Engineer: How does a nanobody grip a surface that mixes exposed glycine backbone, greasy side chains and charges of both signs? That is the problem on this archaeal HK97 gp10 family phage protein.

The target sequence: MYNWEDRVFRYGRGKIMISAETFRDAYRIIKESARNGNYIYYSEVMDKLKRLGHRKINRGTIGGIVGEVSIMVANSTNPSVYPSAIVVKKNSIEPGKGFWGLDRGTNPPSMVPPDKRREALSEYQETVFSRVDEW

The starting nanobody: QVQLVESGGGLVQAGGSLRLSCAASGFSISNYSMHWYRQAPGKEREWVAAISRDGSTTHYADSVKGRFTISRDNAKNTVYLQMNSLKPEDTAVYYCNVDGWDGGGNYFDYWGQGTQVTVSA

Folding the sequences together gives this model.
Amino acid sequence: MYNWEDRVFRYGRGKIMISAETFRDAYRIIKESARNGNYIYYSEVMDKLKRLGHRKINRGTIGGIVGEVSIMVANSTNPSVYPSAIVVKKNSIEPGKGFWGLDRGTNPPSMVPPDKRREALSEYQETVFSRVDEW
Amino acid sequence: QVQLVESGGGLVQAGGSLRLSCAASGFSISNYSMHWYRQAPGKEREWVAAISRDGSTTHYADSVKGRFTISRDNAKNTVYLQMNSLKPEDTAVYYCNVDGWDGGGNYFDYWGQGTQVTVSA
């Protein structure tokens, strides 16, 4: 069980508070997709969060929301698991650029050389699926 | 405002050494992995090295392994690139980069202005 907390995200000069419940529900959405062996689009995570009544869910916040899920899980798993690896761009199996900025856990994506990212992505995604009962 | 400023470039003969610095302001580098890139005339920008937040892990492009060392001094908010055994093909503008999340919802993708390194035969 993870102890989710409210977070303040900075966007340009503004600040947006994202509730702990939003992160918890994003985690549950990603985990359900992982249990089913499915990638999930950013747009699908956004739609599901909106239907649950969460506010401030848009293209500007979703990357940070799923990134925070990965940070929490990565800090609590060894070797680290990064669930946002399976949250992908439309018509792709690739996460957004922000995935490669995750800088927590035992094998953080931020330390993967750019020319090795395609190869490493498969490994990150596989661990999300194969270790779904651990995170 | 977030700013990265590289310095220490110059003209050096092949086999020589240079030490580049990247001074950051407007954020604490202690929360981020830091990177060096370079761009030679007429070529695409290429990644050179990365260093983890606490400096415990480093990675290098194959072309510079064994010759270049990335380091950081978080207290001075500065990243370094020690370049030894320089070759003419190392001639490029060298850029410092932060591209990452700090775990508090802040995403940075900033580049310095670059510093020129020229290695003569």
């Amino acid at each position: 069980m993870y102890n989710w907390e409210d977070r303040v995200f900075r966007y340009g000069r503004g600040k947006i508070m994202i509730s702990a419940e939003t992160f918890r529900d994003a985690y549950r959405i990603i985990k359900e997709s992982a249990r089913n062996g499915n990638y999930i689009y950013y747009s699908e995570v956004m739609d599901k969060l909106k239907r649950l009544g969460h506010r401030k869910i848009n293209r500007g916040t979703i990357g940070g929301i799923v990134g925070e899920v990965s940070i929490m899980v990565a800090n609590s798993t060894n070797p680290s698991v990064y669930p946002s690896a399976i949250v992908v761009k439309k018509n792709s199996i690739e996460p957004g650029k922000g995935f490669w900025g995750l800088d927590r856990g035992t094998n953080p994506p931020s330390m993967v050389p750019p020319d090795k990212r395609r190869e490493a992505l498969s490994e990150y995604q596989e661990t999300v699926f194969s270790r779904v009962d651990e995170w | 405002q977030v700013q990265l400023v590289e310095s220490g470039g110059g003209l050096v003969q092949a086999g020589g050494s240079l030490r580049l610095s990247c001074a950051a302001s407007g954020f604490s580098i202690s929360n981020y992995s830091m990177h060096w890139y370079r761009q030679a005339p007429g070529k695409e920008r290429e990644w050179v090295a990365a260093i983890s937040r606490d400096g415990s892990t480093t990675h290098y492009a194959d072309s510079v392994k064994g010759r270049f060392t990335i380091s950081r001094d978080n207290a001075k908010n500065t990243v370094y690139l020690q370049m030894n055994s320089l070759k003419p093909e190392d001639t490029a503008v060298y850029y410092c980069n932060v591209d990452g999340w700090d775990g508090g919802g802040n995403y940075f993708d900033y580049w310095g202005q670059g510093t020129q390194v020229t290695v003569s035969a």

Analyst: Nothing here is measured; every structure is modelled, and every effect is judged from a computed interface. Numbering runs sequentially along each chain, without an antibody scheme. Initially, binder Ser33 in CDR1 hydrogen-bonds to target Asp103 and Ser110, CDR2 rests on target Met111, and Trp101 in CDR3 lies against target glycines.

Engineer: What does Asn31Tyr/Arg53Ser do?

Analyst: Predicted affinity is much lower, so the starting design remains the current lead. Arg53, in CDR2, has a salt bridge and a backbone contact with target Asp103 that short, neutral serine is unlikely to reproduce, while Asn31 only grazes the target. The variant has no reliable pose, and either mutation could be responsible.

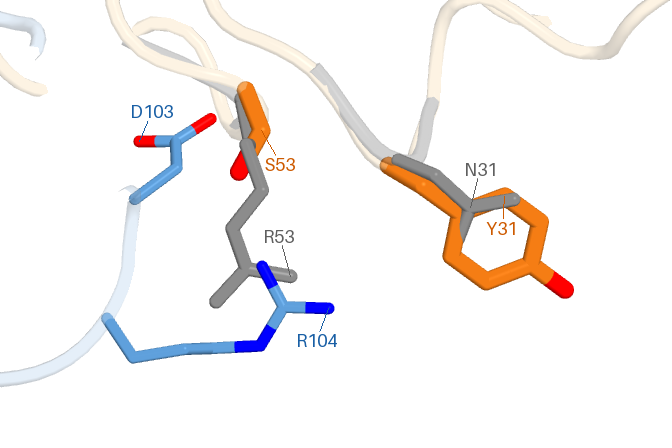
Arg53Ser/Asn31Tyr laid onto the earlier pose near target Asp103 and Arg104, with old side chains gray, new ones orange and target residues blue. These views use one predicted model apiece and draw its polar contacts as dashes; the text follows the consensus of the predictions, so the two can differ.

Engineer: And Asp99Pro, in CDR3?

Analyst: Predicted affinity is higher, making this the current lead. Both residues merely brush target Trp100 and Gly101. Binder His35 gains a hydrogen bond to target Ser110's backbone, while binder Trp101 loses one to target Gly98. Proline restricts backbone rotation, so it may help by shaping the loop.

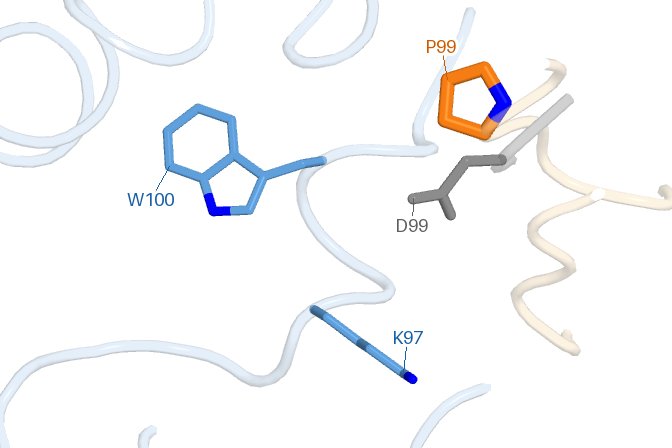
Asp99Pro beside target Lys97 and Trp100.

Engineer: What about Asn31Phe?

Analyst: It lowers predicted affinity and is dropped. Either residue hydrogen-bonds through its backbone to target Arg104, so the contacts don't explain the loss. Perhaps a greasy ring is poorly suited to this charged edge.

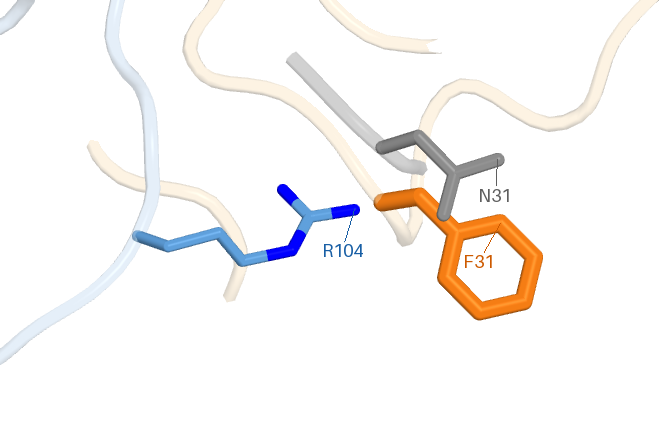
Asn31Phe beside target Arg104.

Engineer: How does Gly103Arg/Gly104Ser fare?

Analyst: Predicted affinity is essentially unchanged, and the current lead stays. These CDR3 glycines only skim the target's strand. The new arginine pairs with target Glu68 and meets Ile71, and the serine bonds backbone to backbone with target Arg10. However, the arginine also approaches target Arg7 and Arg104, whose repulsion may cancel the gains.

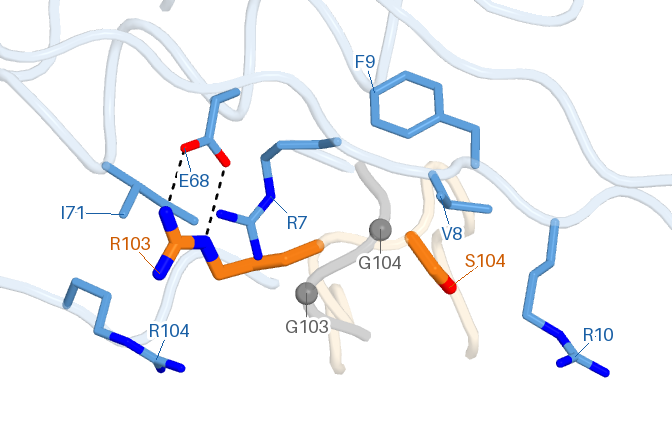
Gly103Arg/Gly104Ser among target Arg7, Arg10, Glu68, Ile71 and Arg104.

Engineer: What comes of Arg53Met/Gly103Tyr/Tyr107Gly?

Analyst: Lower predicted affinity, so none is kept. The pose shifts, and the new tyrosine reaches target Ile71, Gly101 and Leu102. But methionine loses Arg53's hydrogen bond to target Asp103, and removing the Tyr107 ring gives up contact with target Lys97, Gly98 and Gly101. Those losses plausibly outweigh the addition.

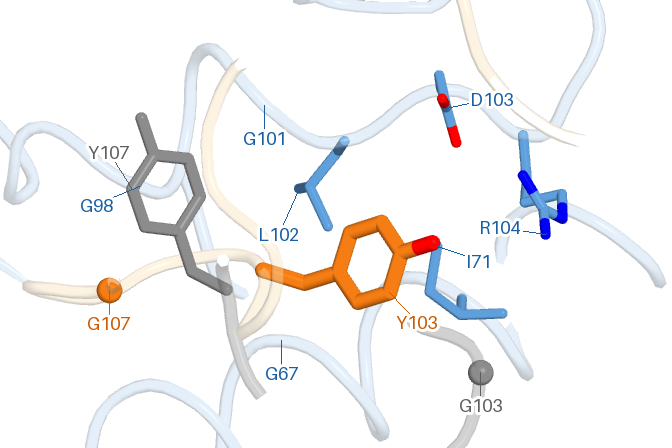
Gly103Tyr/Tyr107Gly near target Ile71, Gly98, Gly101 and Leu102, with the old binder laid onto the new pose.

Engineer: And Ser33His/Pro99Thr?

Analyst: Predicted affinity falls sharply, leaving the current lead in place. No dependable pose emerges. Histidine may be too bulky where Ser33 fits against target Asp103, Ser110 and Met111, and threonine removes proline's constraint on CDR3.

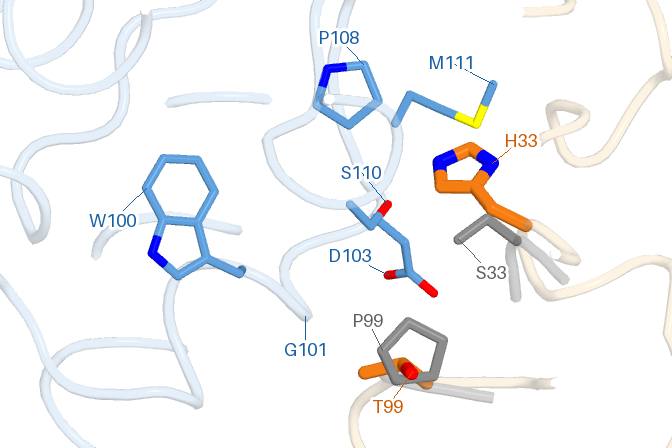
Ser33His/Pro99Thr near target Trp100, Asp103, Ser110 and Met111.

Engineer: What happens with Asn31Gly/Arg53Lys/Gly104Glu?

Analyst: This design has higher predicted affinity and becomes the current lead. Where glycine hardly made contact, Glu104 lies against target Phe9, bonds to target Arg10's backbone and forms salt bridges with target Arg10 and Lys15. Lys53 keeps the hydrogen bond to target Asp103, while Gly31 loses the one to target Arg104. An acid meeting a basic patch is the likeliest explanation, though the mutations aren't separated.

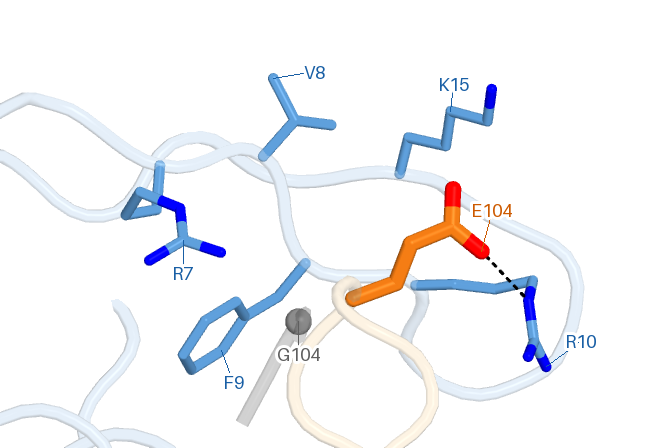
Gly104Glu beside target Phe9, Arg10 and Lys15.

Engineer: What about Gly31Tyr/Tyr32Asn/Gly105Thr?

Analyst: Much lower predicted affinity rules it out. Tyr31 bonds through its backbone to target Arg104 and Thr105 settles on target Phe9, but the pose moves. Binder His35 and Lys53 lose their hydrogen bonds, and framework Tyr37 leaves target Pro114. The local gains seem to cost the wider fit.

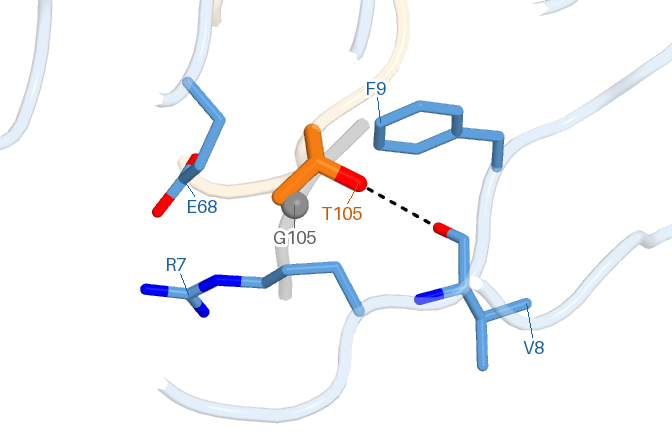
Gly105Thr near target Val8, Phe9 and Glu68, with the old binder laid onto the new pose.

Engineer: And Ser33Asp/Gly103Ala?

Analyst: Predicted affinity is far lower, and both are discarded. The nanobody docks differently, with Asp33 pairing with target Arg117 and Ala103 lacking glycine's backbone bond to target Arg7. In the old pose, Asp33 would face target Asp103, probably an unfavorable meeting of acids.

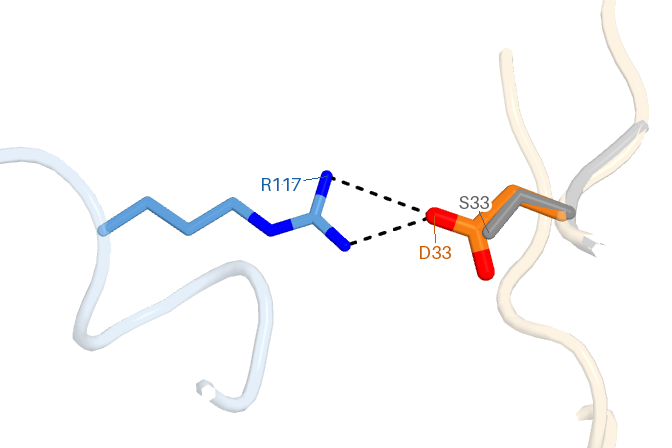
Ser33Asp with target Arg117, the old binder laid onto the new pose.

Engineer: How about the opposite charge, in Ser33Lys/Gly103Ala?

Analyst: It too is set aside, with much lower predicted affinity. No convincing pose is found, although lysine could in principle complement target Asp103. Serine's site may simply be too tight, but Gly103Ala is shared with the previous design and could contribute to both results.

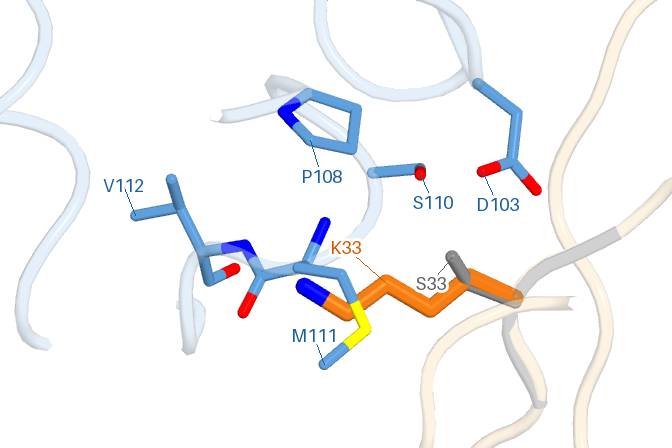
Ser33Lys laid onto the earlier pose near target Asp103, Ser110 and Met111.

Engineer: What does Gly31His/Ser52Arg/Glu104Met do?

Analyst: Predicted affinity drops steeply, so the current lead holds. His31 stays peripheral, and Arg52 adds contacts with target Gly105 and Pro108 to serine's contact with Met111. Met104, though, trades glutamate's salt bridges and backbone bond for contact with target Val8. Losing that charge pairing is a plausible cause.

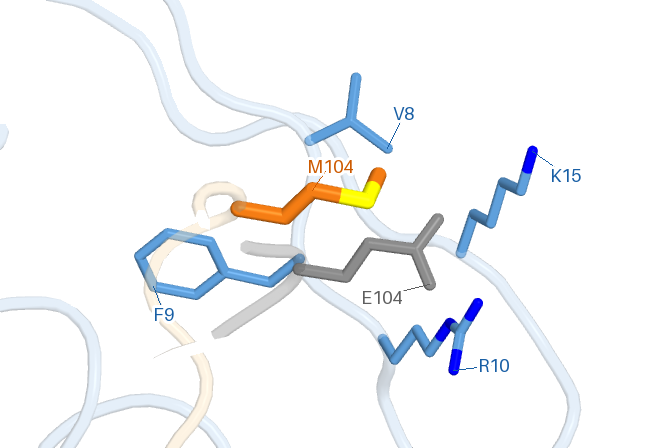
Glu104Met near target Val8, Phe9, Arg10 and Lys15.

Engineer: And Ser33Arg/Gly103Asp/Glu104Met?

Analyst: The design is rejected, its predicted affinity far lower. The pose is too uncertain to show new contacts. The mutations disturb both Ser33's hydrogen-bonding site and the CDR3 stretch holding the target's strand, so blame cannot be divided.

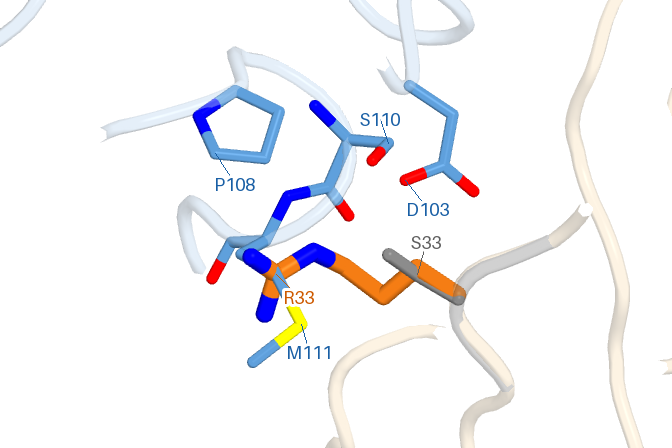
Ser33Arg laid onto the earlier pose near target Asp103, Ser110 and Met111.

Engineer: What about Lys53Tyr/His59Leu/Gly100Asp?

Analyst: Predicted affinity is much lower, and nothing carries forward. In the current lead, Lys53 bonds to target Asp103, His59 rests on target Met111 and Gly100 skirts target Gly101. Aspartate might strain CDR3 beside binder Trp101, but without a trustworthy pose that is conjecture.

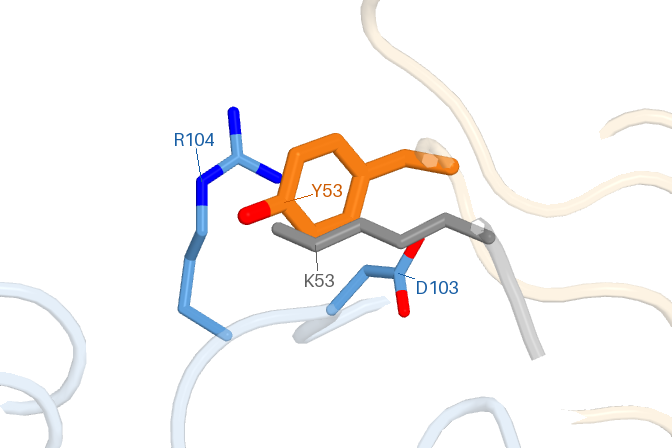
Lys53Tyr near target Asp103 and Arg104.

Engineer: How does Gly31Lys/Ser33Pro fare?

Analyst: It brings a large fall in predicted affinity and isn't retained. Lys31 only grazes target Asp103. Pro33 still touches target Asp103 and Met111, but has neither a hydroxyl nor a backbone NH, and serine's hydrogen bonds vanish. This suggests that filling the space is not enough.

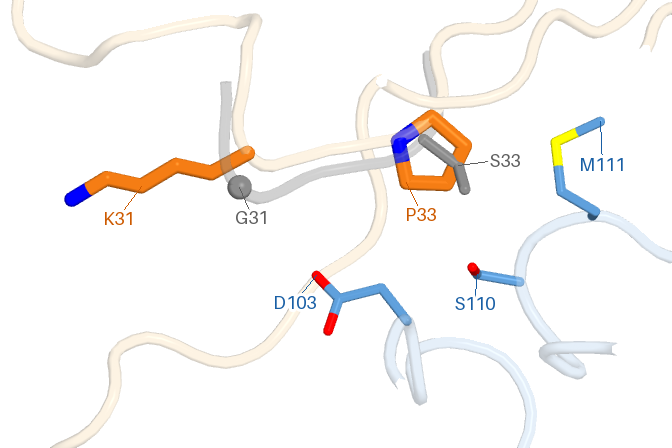
Ser33Pro/Gly31Lys near target Asp103, Ser110 and Met111.

Engineer: And Ser52Asp/Pro99Asp?

Analyst: The current lead stays, as predicted affinity is far lower. Residue 52 still lies on target Met111 and residue 99 still brushes target Trp100 and Gly101, so contacts offer no explanation. Undoing the helpful Asp99Pro is the natural suspect.

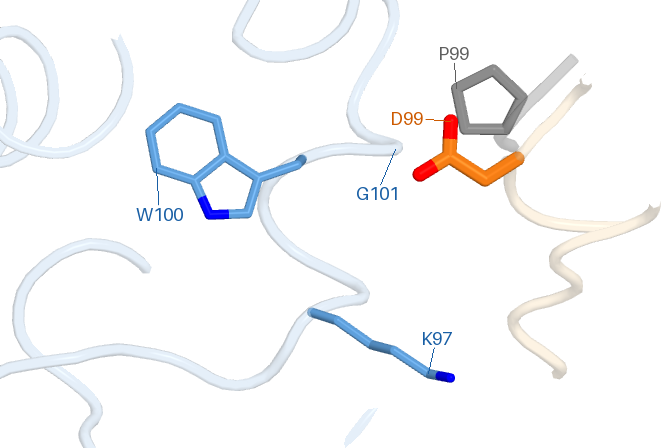
Pro99Asp near target Lys97, Trp100 and Gly101.

Engineer: What comes of Ala50Gly/Pro99Leu/Gly103Asp?

Analyst: Predicted affinity is much lower, so these are dropped. Leu99 makes fuller contact with target Trp100 and Gly101 than proline does. However, Gly50 and binder Thr57 lose their hold on target Met111, and Asp103 in the binder lacks glycine's bond to target Arg7. The leucine apparently cannot compensate, and may itself alter the loop.

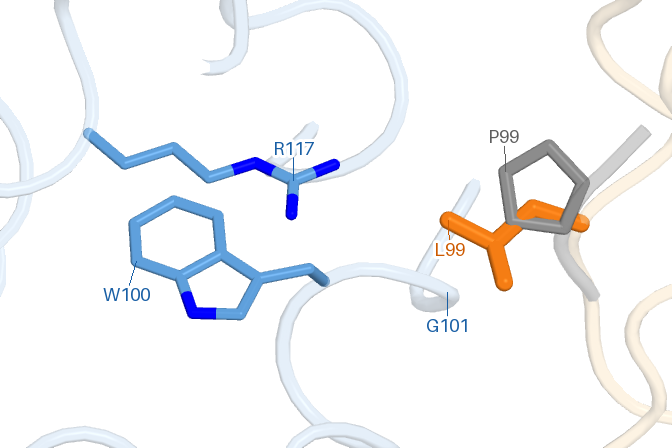
Pro99Leu near target Trp100, Gly101 and Arg117.

Engineer: And Ser52Asp/Asn106Gln?

Analyst: Predicted affinity rises, giving a new current lead. The longer Gln106 keeps asparagine's hydrogen bond to target Arg10's backbone, lies against that residue and also reaches target Gly60's backbone. Asp52 stays on target Met111, while binder Lys53 loses both its bond to target Asp103 and its closeness to positive Arg104. Either mutation may help, and the result points further toward Pro99Asp as the earlier problem.

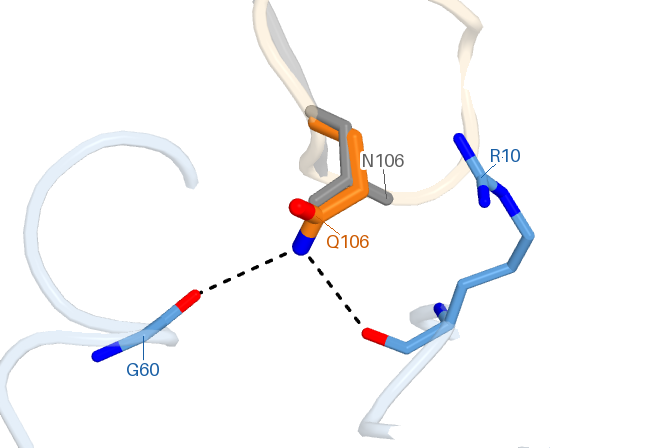
Asn106Gln with target Arg10 and Gly60.

Engineer: Which design is best overall?

Analyst: That last one, with a confidently modelled interface and far higher predicted affinity than the start. It carries Asn31Gly/Ser52Asp/Arg53Lys/Asp99Pro/Gly104Glu/Asn106Gln.

Its sequence: QVQLVESGGGLVQAGGSLRLSCAASGFSISGYSMHWYRQAPGKEREWVAAIDKDGSTTHYADSVKGRFTISRDNAKNTVYLQMNSLKPEDTAVYYCNVPGWDGEGQYFDYWGQGTQVTVSA

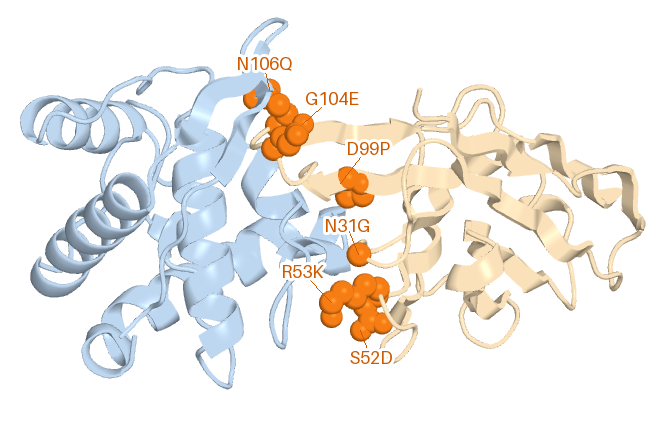
The final complex, with the target pale blue, the binder pale orange and the mutated side chains as orange spheres.

Engineer: So what does this target want from a binder?

Analyst: The predictions favor a small hydrogen-bonding serine at binder position 33, facing target Asp103 and Ser110. Binder Ala50, Asp52, Thr57 and His59 surround target Met111, and framework Tyr37 and Trp47 cover target Pro114. In CDR3, they favor proline at 99, aromatic rings at 101 and 107 against the target's glycine-rich helical surface, glycine at 103, glutamate at 104 for target Arg10 and Lys15, and glutamine at 106 to reach exposed backbone.

They disfavor aromatic bulk at 31 and, as far as combined mutations can show, replacing Ser33 or Pro99 or removing the charge at 104. Extra contacts are not expected to help when they bring like charges together or displace the existing hydrogen bonds.